# Mutating a nanobody against a LytTR family protein

The target is a LytTR family DNA-binding domain-containing protein from Hallella sp.

Target sequence: MVLLSMKKLEERLKPHNFLRIHKSYIINMRHFLEMNRTRVTLDSQVVLPFGDSYREKLNSYITSKLLGR

Starting nanobody, numbered sequentially along the chain: QVQLQESGGGLVQAGGSLRLSCTYSGQTSSIMKFGWFRQAPGKERETVATIYGVNDRTQYADAVKGRFTISRDNAKDTVYLEMNSLKPEDTAVYYCASAERYSYLGEYDNWGQGTQVTVSS

A model of the two together, with the target as the first chain:
């Protein structure tokens, strides 16, 4: 078994619509519903924190997908 | 900030259909989701349908599943509620609302003035 770092896993998953939002979480953006200041909500009632250093990347993704595309 | 205006309400016989429209304007790039709500006289306002901005996922109250459809058209800055197989129990004032990025979960920041839907038997 080969262990992958979060960085390596992030790189491998990025082409498949995954986004790293925390030192410990990479999420499938297909399931993303909404965010507030500290949390994201995925379908099936899953709520996860996101890290401050990931905020701008998350915001950029969301902006590119919202009404102003 | 964000302005919402509903239209399309009216009087319809049971079994009939209506389409409500909600036109939005202002600083709309921050909108995370839209919702349709309704309030009948003497009752609490309740959620009818939700549409999320990133992935167009939708959610419906059990009472309207299979009969109502929420959708949006970005080109027209409009959210719709298509209501089919209407029942007298659907009689209410219908409200469009939006929630912005960073709103507290479950909260809506902007509300329209409402449009009356009356379903006669």
């Amino acid at each position: 078994m080969v262990l992958l770092s979060m960085k390596k896993l992030e790189e491998r998953l990025k082409p498949h619509n995954f986004l790293r939002i925390h030192k410990s979480y990479i999420i499938n953006m297909r399931h993303f519903l909404e965010m507030n200041r500290t949390r994201v909500t995925l379908d099936s009632q899953v709520v996860l924190p996101f890290g401050d250093s990931y905020r701008e990347k998350l915001n950029s993704y969301i902006t590119s997908k919202l009404l102003g595309r | 900030q964000v302005q919402l205006q509903e239209s399309g309400g009216g009087l319809v016989q049971a079994g009939g259909s209506l389409r409500l429209s909600c036109t939005y304007s202002g600083q709309t790039s921050s909108i995370m989701k839209f919702g349709w709500f309704r309030q009948a006289p003497g009752k609490e306002r309740e959620t009818v349908a939700t549409i999320y901005g990133v992935n167009d996922r939708t959610q419906y109250a059990d009472a309207v599943k299979g009969r109502f459809t929420i959708s949006r058209d970005n080109a027209k800055d409009t959210v719709y509620l298509e209501m089919n197989s209407l029942k007298p129990e659907d009689t209410a004032v219908y409200y469009c609302a939006s929630a912005e990025r960073y709103s507290y979960l479950g909260e809506y920041d902007n509300w329209g003035q409402g449009t009356q839907v009356t379903v006669s038997s």

All structures and binding effects described here are computed, not measured.

## Mutant 1

Problem: With the starting nanobody as the baseline, what does G53V+R101L+Y102G do?

Solution: Predicted affinity is about level, so the baseline stays. In CDR3, L101 still touches target M35 and I62 but lacks arginine's hydrogen bonds to N59 and T63. G102 gives up tyrosine's side-chain contacts, while its backbone bonds to target M35. In CDR2, V53 reaches target L66 and L67, which may offset these losses.

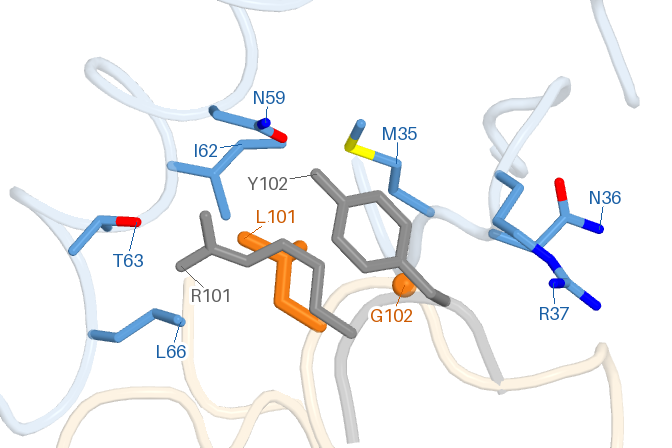
R101L+Y102G near target M35, N36 and N59, with old side chains gray, new ones orange and target residues blue. Throughout, dashed lines are the polar contacts of just the one model drawn; some don't hold up in repeat predictions, and the text doesn't count them.

## Mutant 2

Problem: How does Y52E+Y102I+S103A compare?

Solution: This mutant is expected to be a much weaker binder. No reliable pose emerges, but it removes the tyrosines covering target L33 and E34 and target M35 through R37. E52, in CDR2, might also repel target E34.

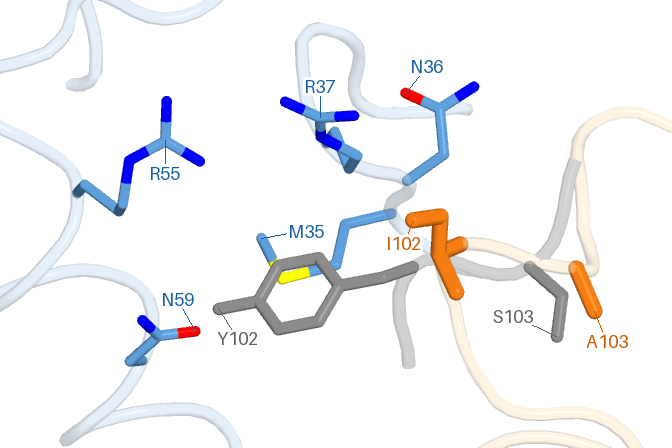
Y102I+S103A laid onto the baseline pose, near target M35, N36 and R37.

## Mutant 3

Problem: What follows from R57Y+R101Y+Y102N?

Solution: Predicted affinity falls. The mutations remove CDR2's salt bridge to target D43 and the side chains hydrogen bonding to target N59. The pose is uncertain, so the cause stays open.

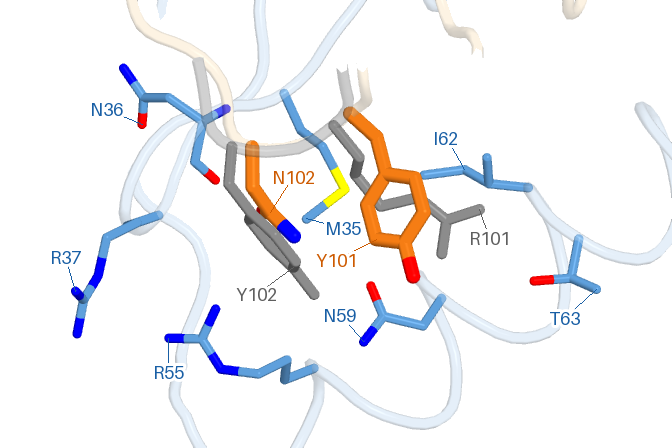
R101Y+Y102N near target M35, N59 and T63.

## Mutant 4

Problem: What happens with Y52M+V54D+R57P, all in CDR2?

Solution: The set is predicted to destabilize the complex severely. Without a dependable pose, reasons are tentative: D54 puts charge where valine meets nonpolar target F32, I62 and L66, and proline may distort the loop.

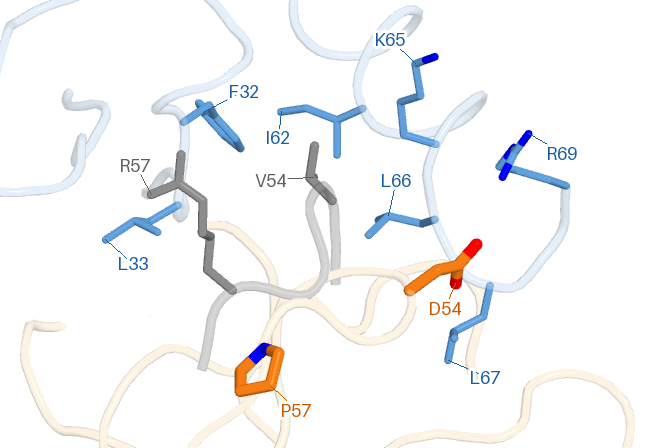
V54D+R57P laid onto the baseline pose, near target F32, L33 and I62.

## Mutant 5

Problem: How does CDR3 respond to R101Y+Y102D+S103N?

Solution: A weaker binder is expected, and its placement is unclear. The baseline's S103 only grazes the target, so the changes at binder positions 101 and 102, beside nonpolar target M35, are likelier causes.

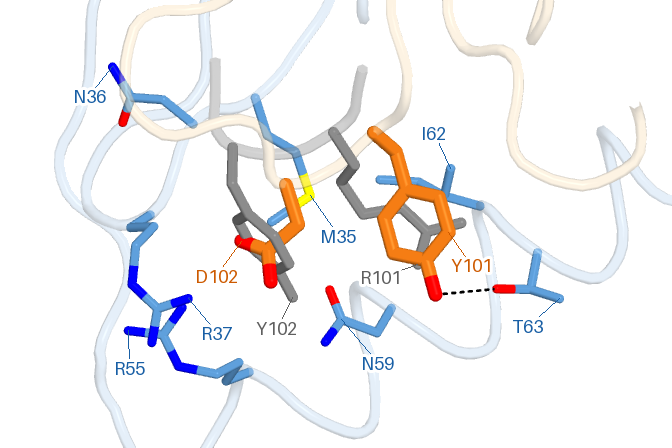
R101Y+Y102D near target M35, R37 and N59.

## Mutant 6

Problem: What is the effect of K33R+G53D+Y102S?

Solution: Predicted affinity falls, with no trustworthy pose. R33 retains the charge that pairs CDR1 with target E34. D53, however, brings charge near target L66, a plausible mismatch, and S102 lacks the ring that covers target M35 through R37.

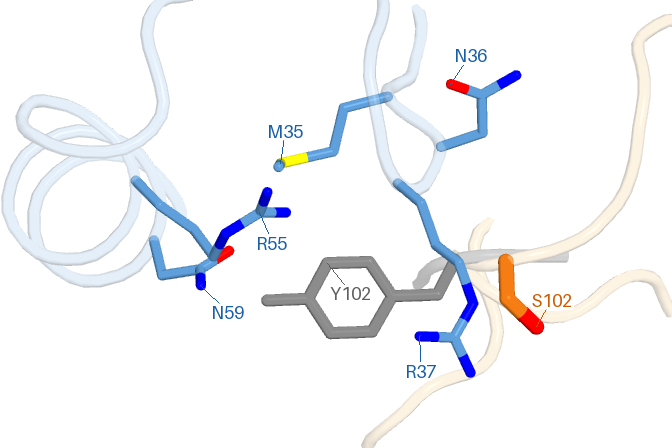
Y102S near target M35, N36 and R37.

## Mutant 7

Problem: What about K33R+R101Y+L105F?

Solution: These mutations are predicted to destabilize the complex. They alter binder residues facing target E34 through N36, but the pose is unresolved. Every mutant with R101Y does worse, which suggests a poor fit without proving it.

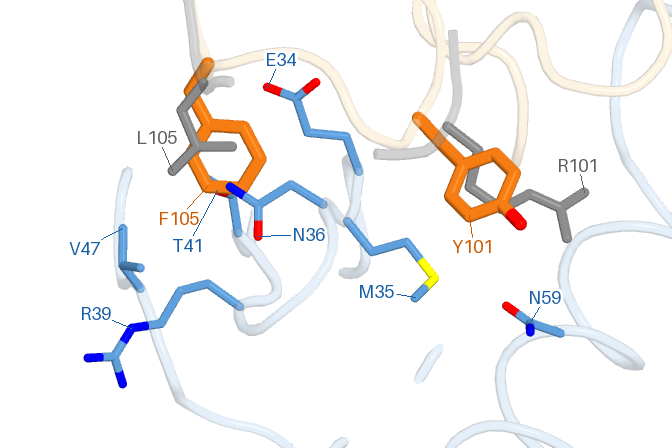
R101Y+L105F near target E34, M35 and N36.

## Mutant 8

Problem: How does G53L+L105F fare?

Solution: Predicted affinity rises sharply, and this becomes the baseline. In CDR3, L105 touches only target E34 and N36, whereas F105 also spreads over M35, R39, V40 and T41, a strand surface that seems to suit a flat ring. L53 adds nonpolar contact with target L67, where glycine offers no side chain. Either mutation may contribute.

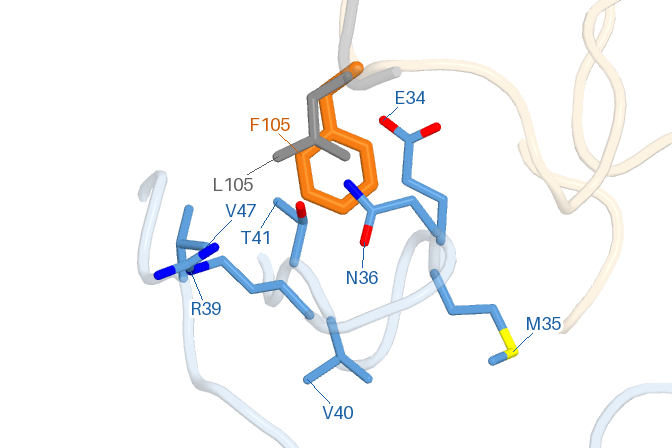
L105F against target E34 through N36 and R39 through T41.

## Mutant 9

Problem: What does R57F+R101K+F105W do to this baseline?

Solution: A far weaker binder is expected. The pose moves, and W105 retains only target R39, perhaps because tryptophan is too bulky. F57 loses the salt bridge and K101 the hydrogen bonds, while binder Y24 and L53 leave target L67.

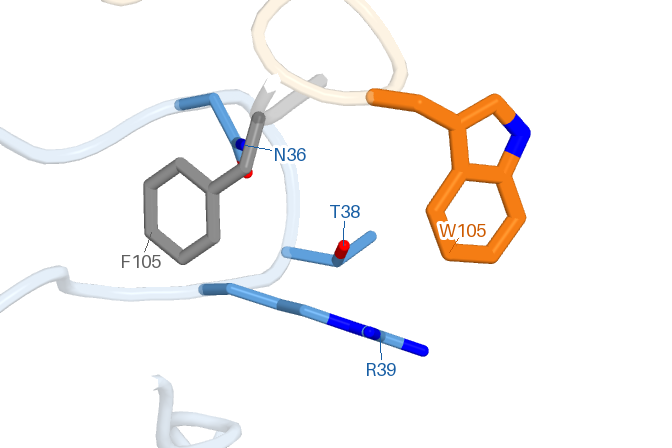
F105W near target N36, T38 and R39, with the old binder laid onto the new pose.

## Mutant 10

Problem: Where does Y52T+N55S+S103N lead?

Solution: Predicted affinity drops steeply. In CDR2, N55 hydrogen bonds to the backbone of target M29, R30 and F32, but the shorter serine bonds only to F32. T52 gains a bond to target L33 yet loses E34. N103 remains peripheral, so the CDR2 changes probably matter most.

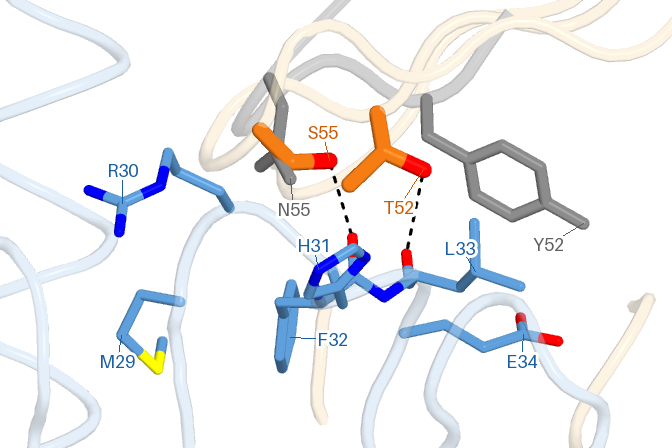
Y52T+N55S beside target M29 through E34.

## Mutant 11

Problem: How does Y52V+R57Q compare?

Solution: The pair is predicted to destabilize the complex greatly, leaving no credible pose. Valine probably cannot span target L33 and E34 as tyrosine does, and neutral glutamine cannot form a salt bridge with target D43.

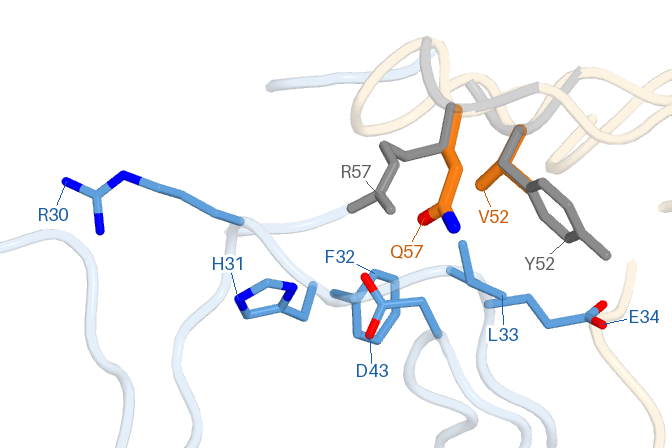
Y52V+R57Q laid onto the baseline pose, near target L33, E34 and D43.

## Mutant 12

Problem: What results from M32I+R57Y+R101L?

Solution: This mutant is expected to be a stronger binder and becomes the baseline. Y57 lies against target L33 and D43, and L101 against target M35, so both arginines' polar bonds appear dispensable. In CDR1, I32 keeps target F32 and E34 but loses I62 and L66. The contacts do not readily explain the gain.

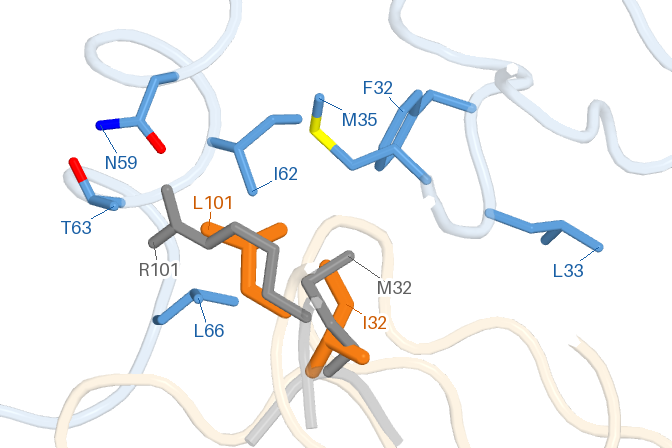
M32I+R101L near target F32, M35 and I62.

## Mutant 13

Problem: What happens with S29I+Y52N+Y102M?

Solution: Predicted affinity falls a long way, and the pose is uncertain. The baseline's S29, in CDR1, only brushes the target's tail. Losing the tyrosine rings over target L33 through R37 is the likelier cause.

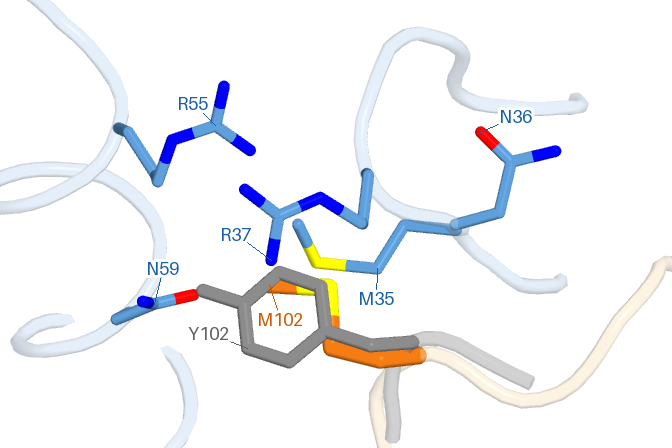
Y102M near target M35, R37 and N59.

## Mutant 14

Problem: How does T28I+K33F+Q59N fare?

Solution: A much weaker binder is expected, with no reliable placement. Binder T28 and Q59 have only glancing contacts, with target L67 and Q45 respectively. That points to K33F, which removes the salt bridge to target E34.

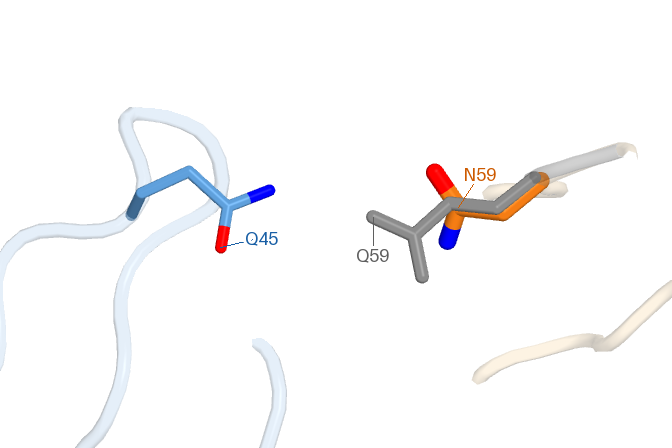
Q59N laid onto the baseline pose, near target Q45.

## Mutant 15

Problem: What does F34V+L101Q+F105Y do?

Solution: It is predicted to destabilize the complex greatly. Y105 only skims the surface phenylalanine covers, perhaps because its hydroxyl fits poorly. In CDR1, V34 loses target L67, as do binder Y24 and L53. A hydrogen bond from Q101 to target N59 does not compensate.

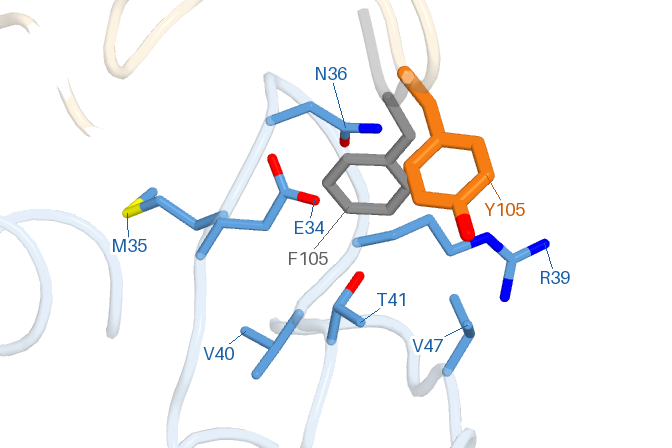
F105Y near target E34, N36, T41 and V47.

## Mutant 16

Problem: What follows from S30I+F34Y+L101S?

Solution: Predicted affinity falls sharply. I30 gains target T63, L66 and L67, but S101 loses target M35, and binder Y24, Y34 and L53 all lack contact with target L67. Both replacements of binder F34 coincide with this loss, suggesting that it supports the nonpolar cluster.

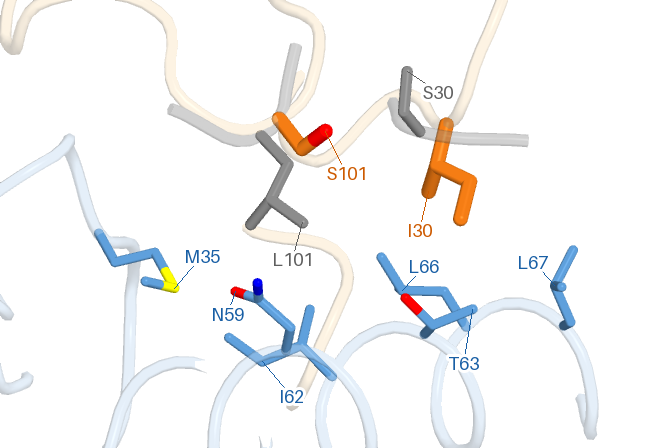
S30I+L101S near target M35, L66 and L67.

## Mutant 17

Problem: What is the effect of T28I+Y57S+Y104S?

Solution: Predicted affinity rises, making this the baseline. I28 settles against target L67, which threonine only grazes, and binder I32 reaches target L66. This nonpolar contact plausibly helps. S57 gives up most of tyrosine's contact with target L33 and D43, while binder position 104 has no lasting contact before or after.

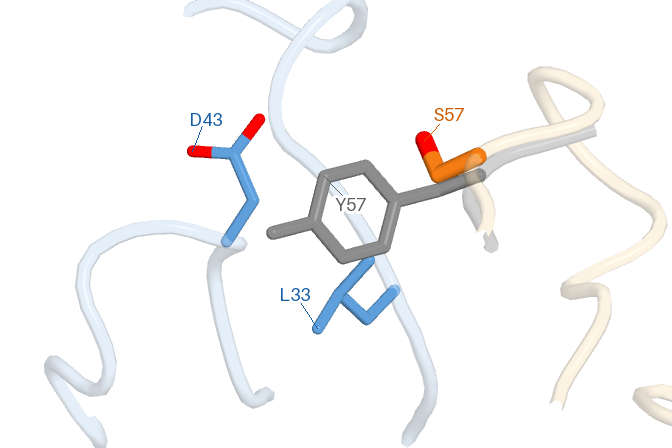
Y57S near target L33 and D43.

## Mutant 18

Problem: How does S30T+Y52N+Y102N compare?

Solution: This is expected to be a far weaker binder. T30 stays marginal. N52 trades ring contact for hydrogen bonds to the backbone of target F32 and L33. N102 keeps its backbone bond to target M35 but loses R37 and N59. Small polar groups seem poor substitutes for this pair of rings.

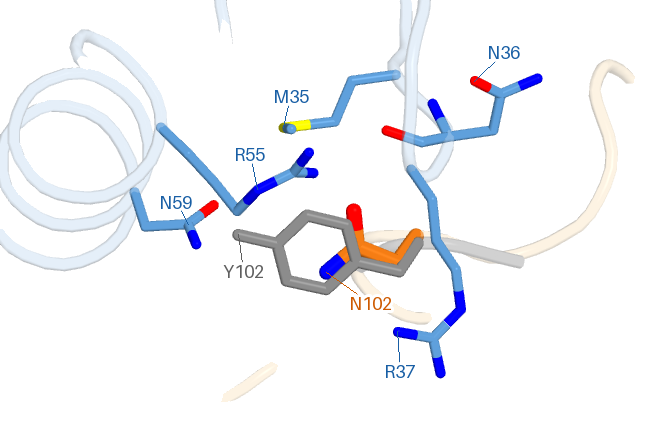
Y102N near target M35, N36, R37 and N59.

## Mutant 19

Problem: What results from Y52R+S57Y+F105L?

Solution: The set is predicted to destabilize the complex. R52 forms a salt bridge with target E34, and Y57 regains target L33 and D43. However, L105 loses target N36, R39 and V40, and CDR1 loses contacts with target L66 and L67, which may outweigh those gains.

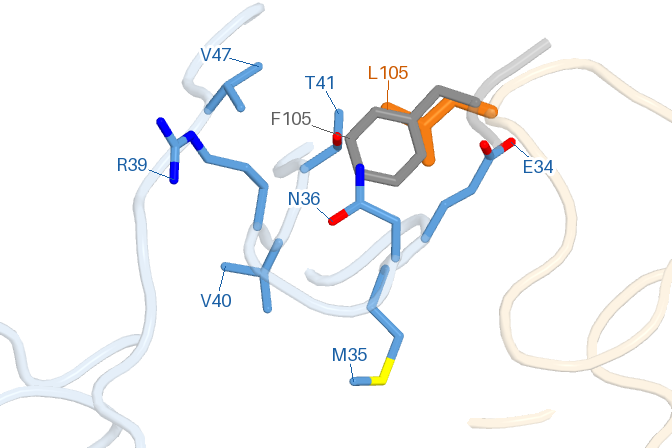
F105L near target E34, M35, R39 and V40.

## What the predictions favor

Mutant 17 is the best overall, with a confidently modelled interface and far higher predicted affinity than the start. It carries T28I+M32I+G53L+R57S+R101L+Y104S+L105F.

Final nanobody: QVQLQESGGGLVQAGGSLRLSCTYSGQISSIIKFGWFRQAPGKERETVATIYLVNDSTQYADAVKGRFTISRDNAKDTVYLEMNSLKPEDTAVYYCASAELYSSFGEYDNWGQGTQVTVSS

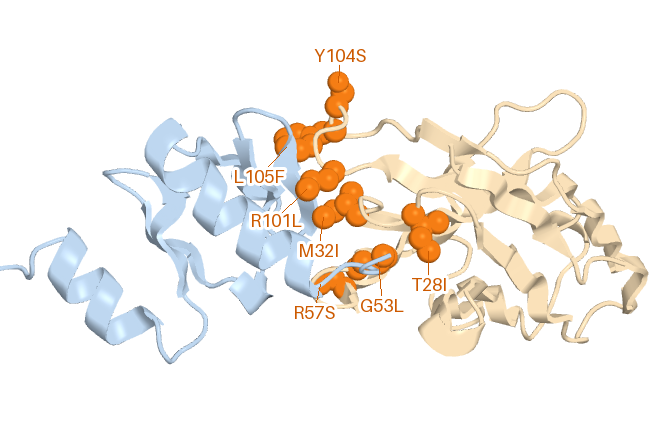
The final complex, with the target pale blue, the binder pale orange and side chains that differ from the start as orange spheres.

Because mutations come in groups, each preference is an inference. The predictions favor a nonpolar cluster around target L67, formed by binder Y24, I28, I31 and L53, with binder F34 retained. Binder I32 and V54 extend this coverage to target L66, F32 and I62.

Along the target's strands, they favor phenylalanine at binder position 105 and leucine at 101, both against target M35. Tyrosine at binder position 52 covers target L33 and E34, and every mutant replacing it does worse. Binder Y102 is also favored, although glycine there is tolerated in one combination.

The polar anchors to keep are binder K33, paired with target E34, and binder N55, bonded to the target backbone. The original arginines at binder positions 57 and 101 appear unnecessary. The predictions argue against acidic residues at binder positions 52 through 54, tyrosine at 101, tryptophan or tyrosine at 105, and trading broad nonpolar contact for a new hydrogen bond or salt bridge.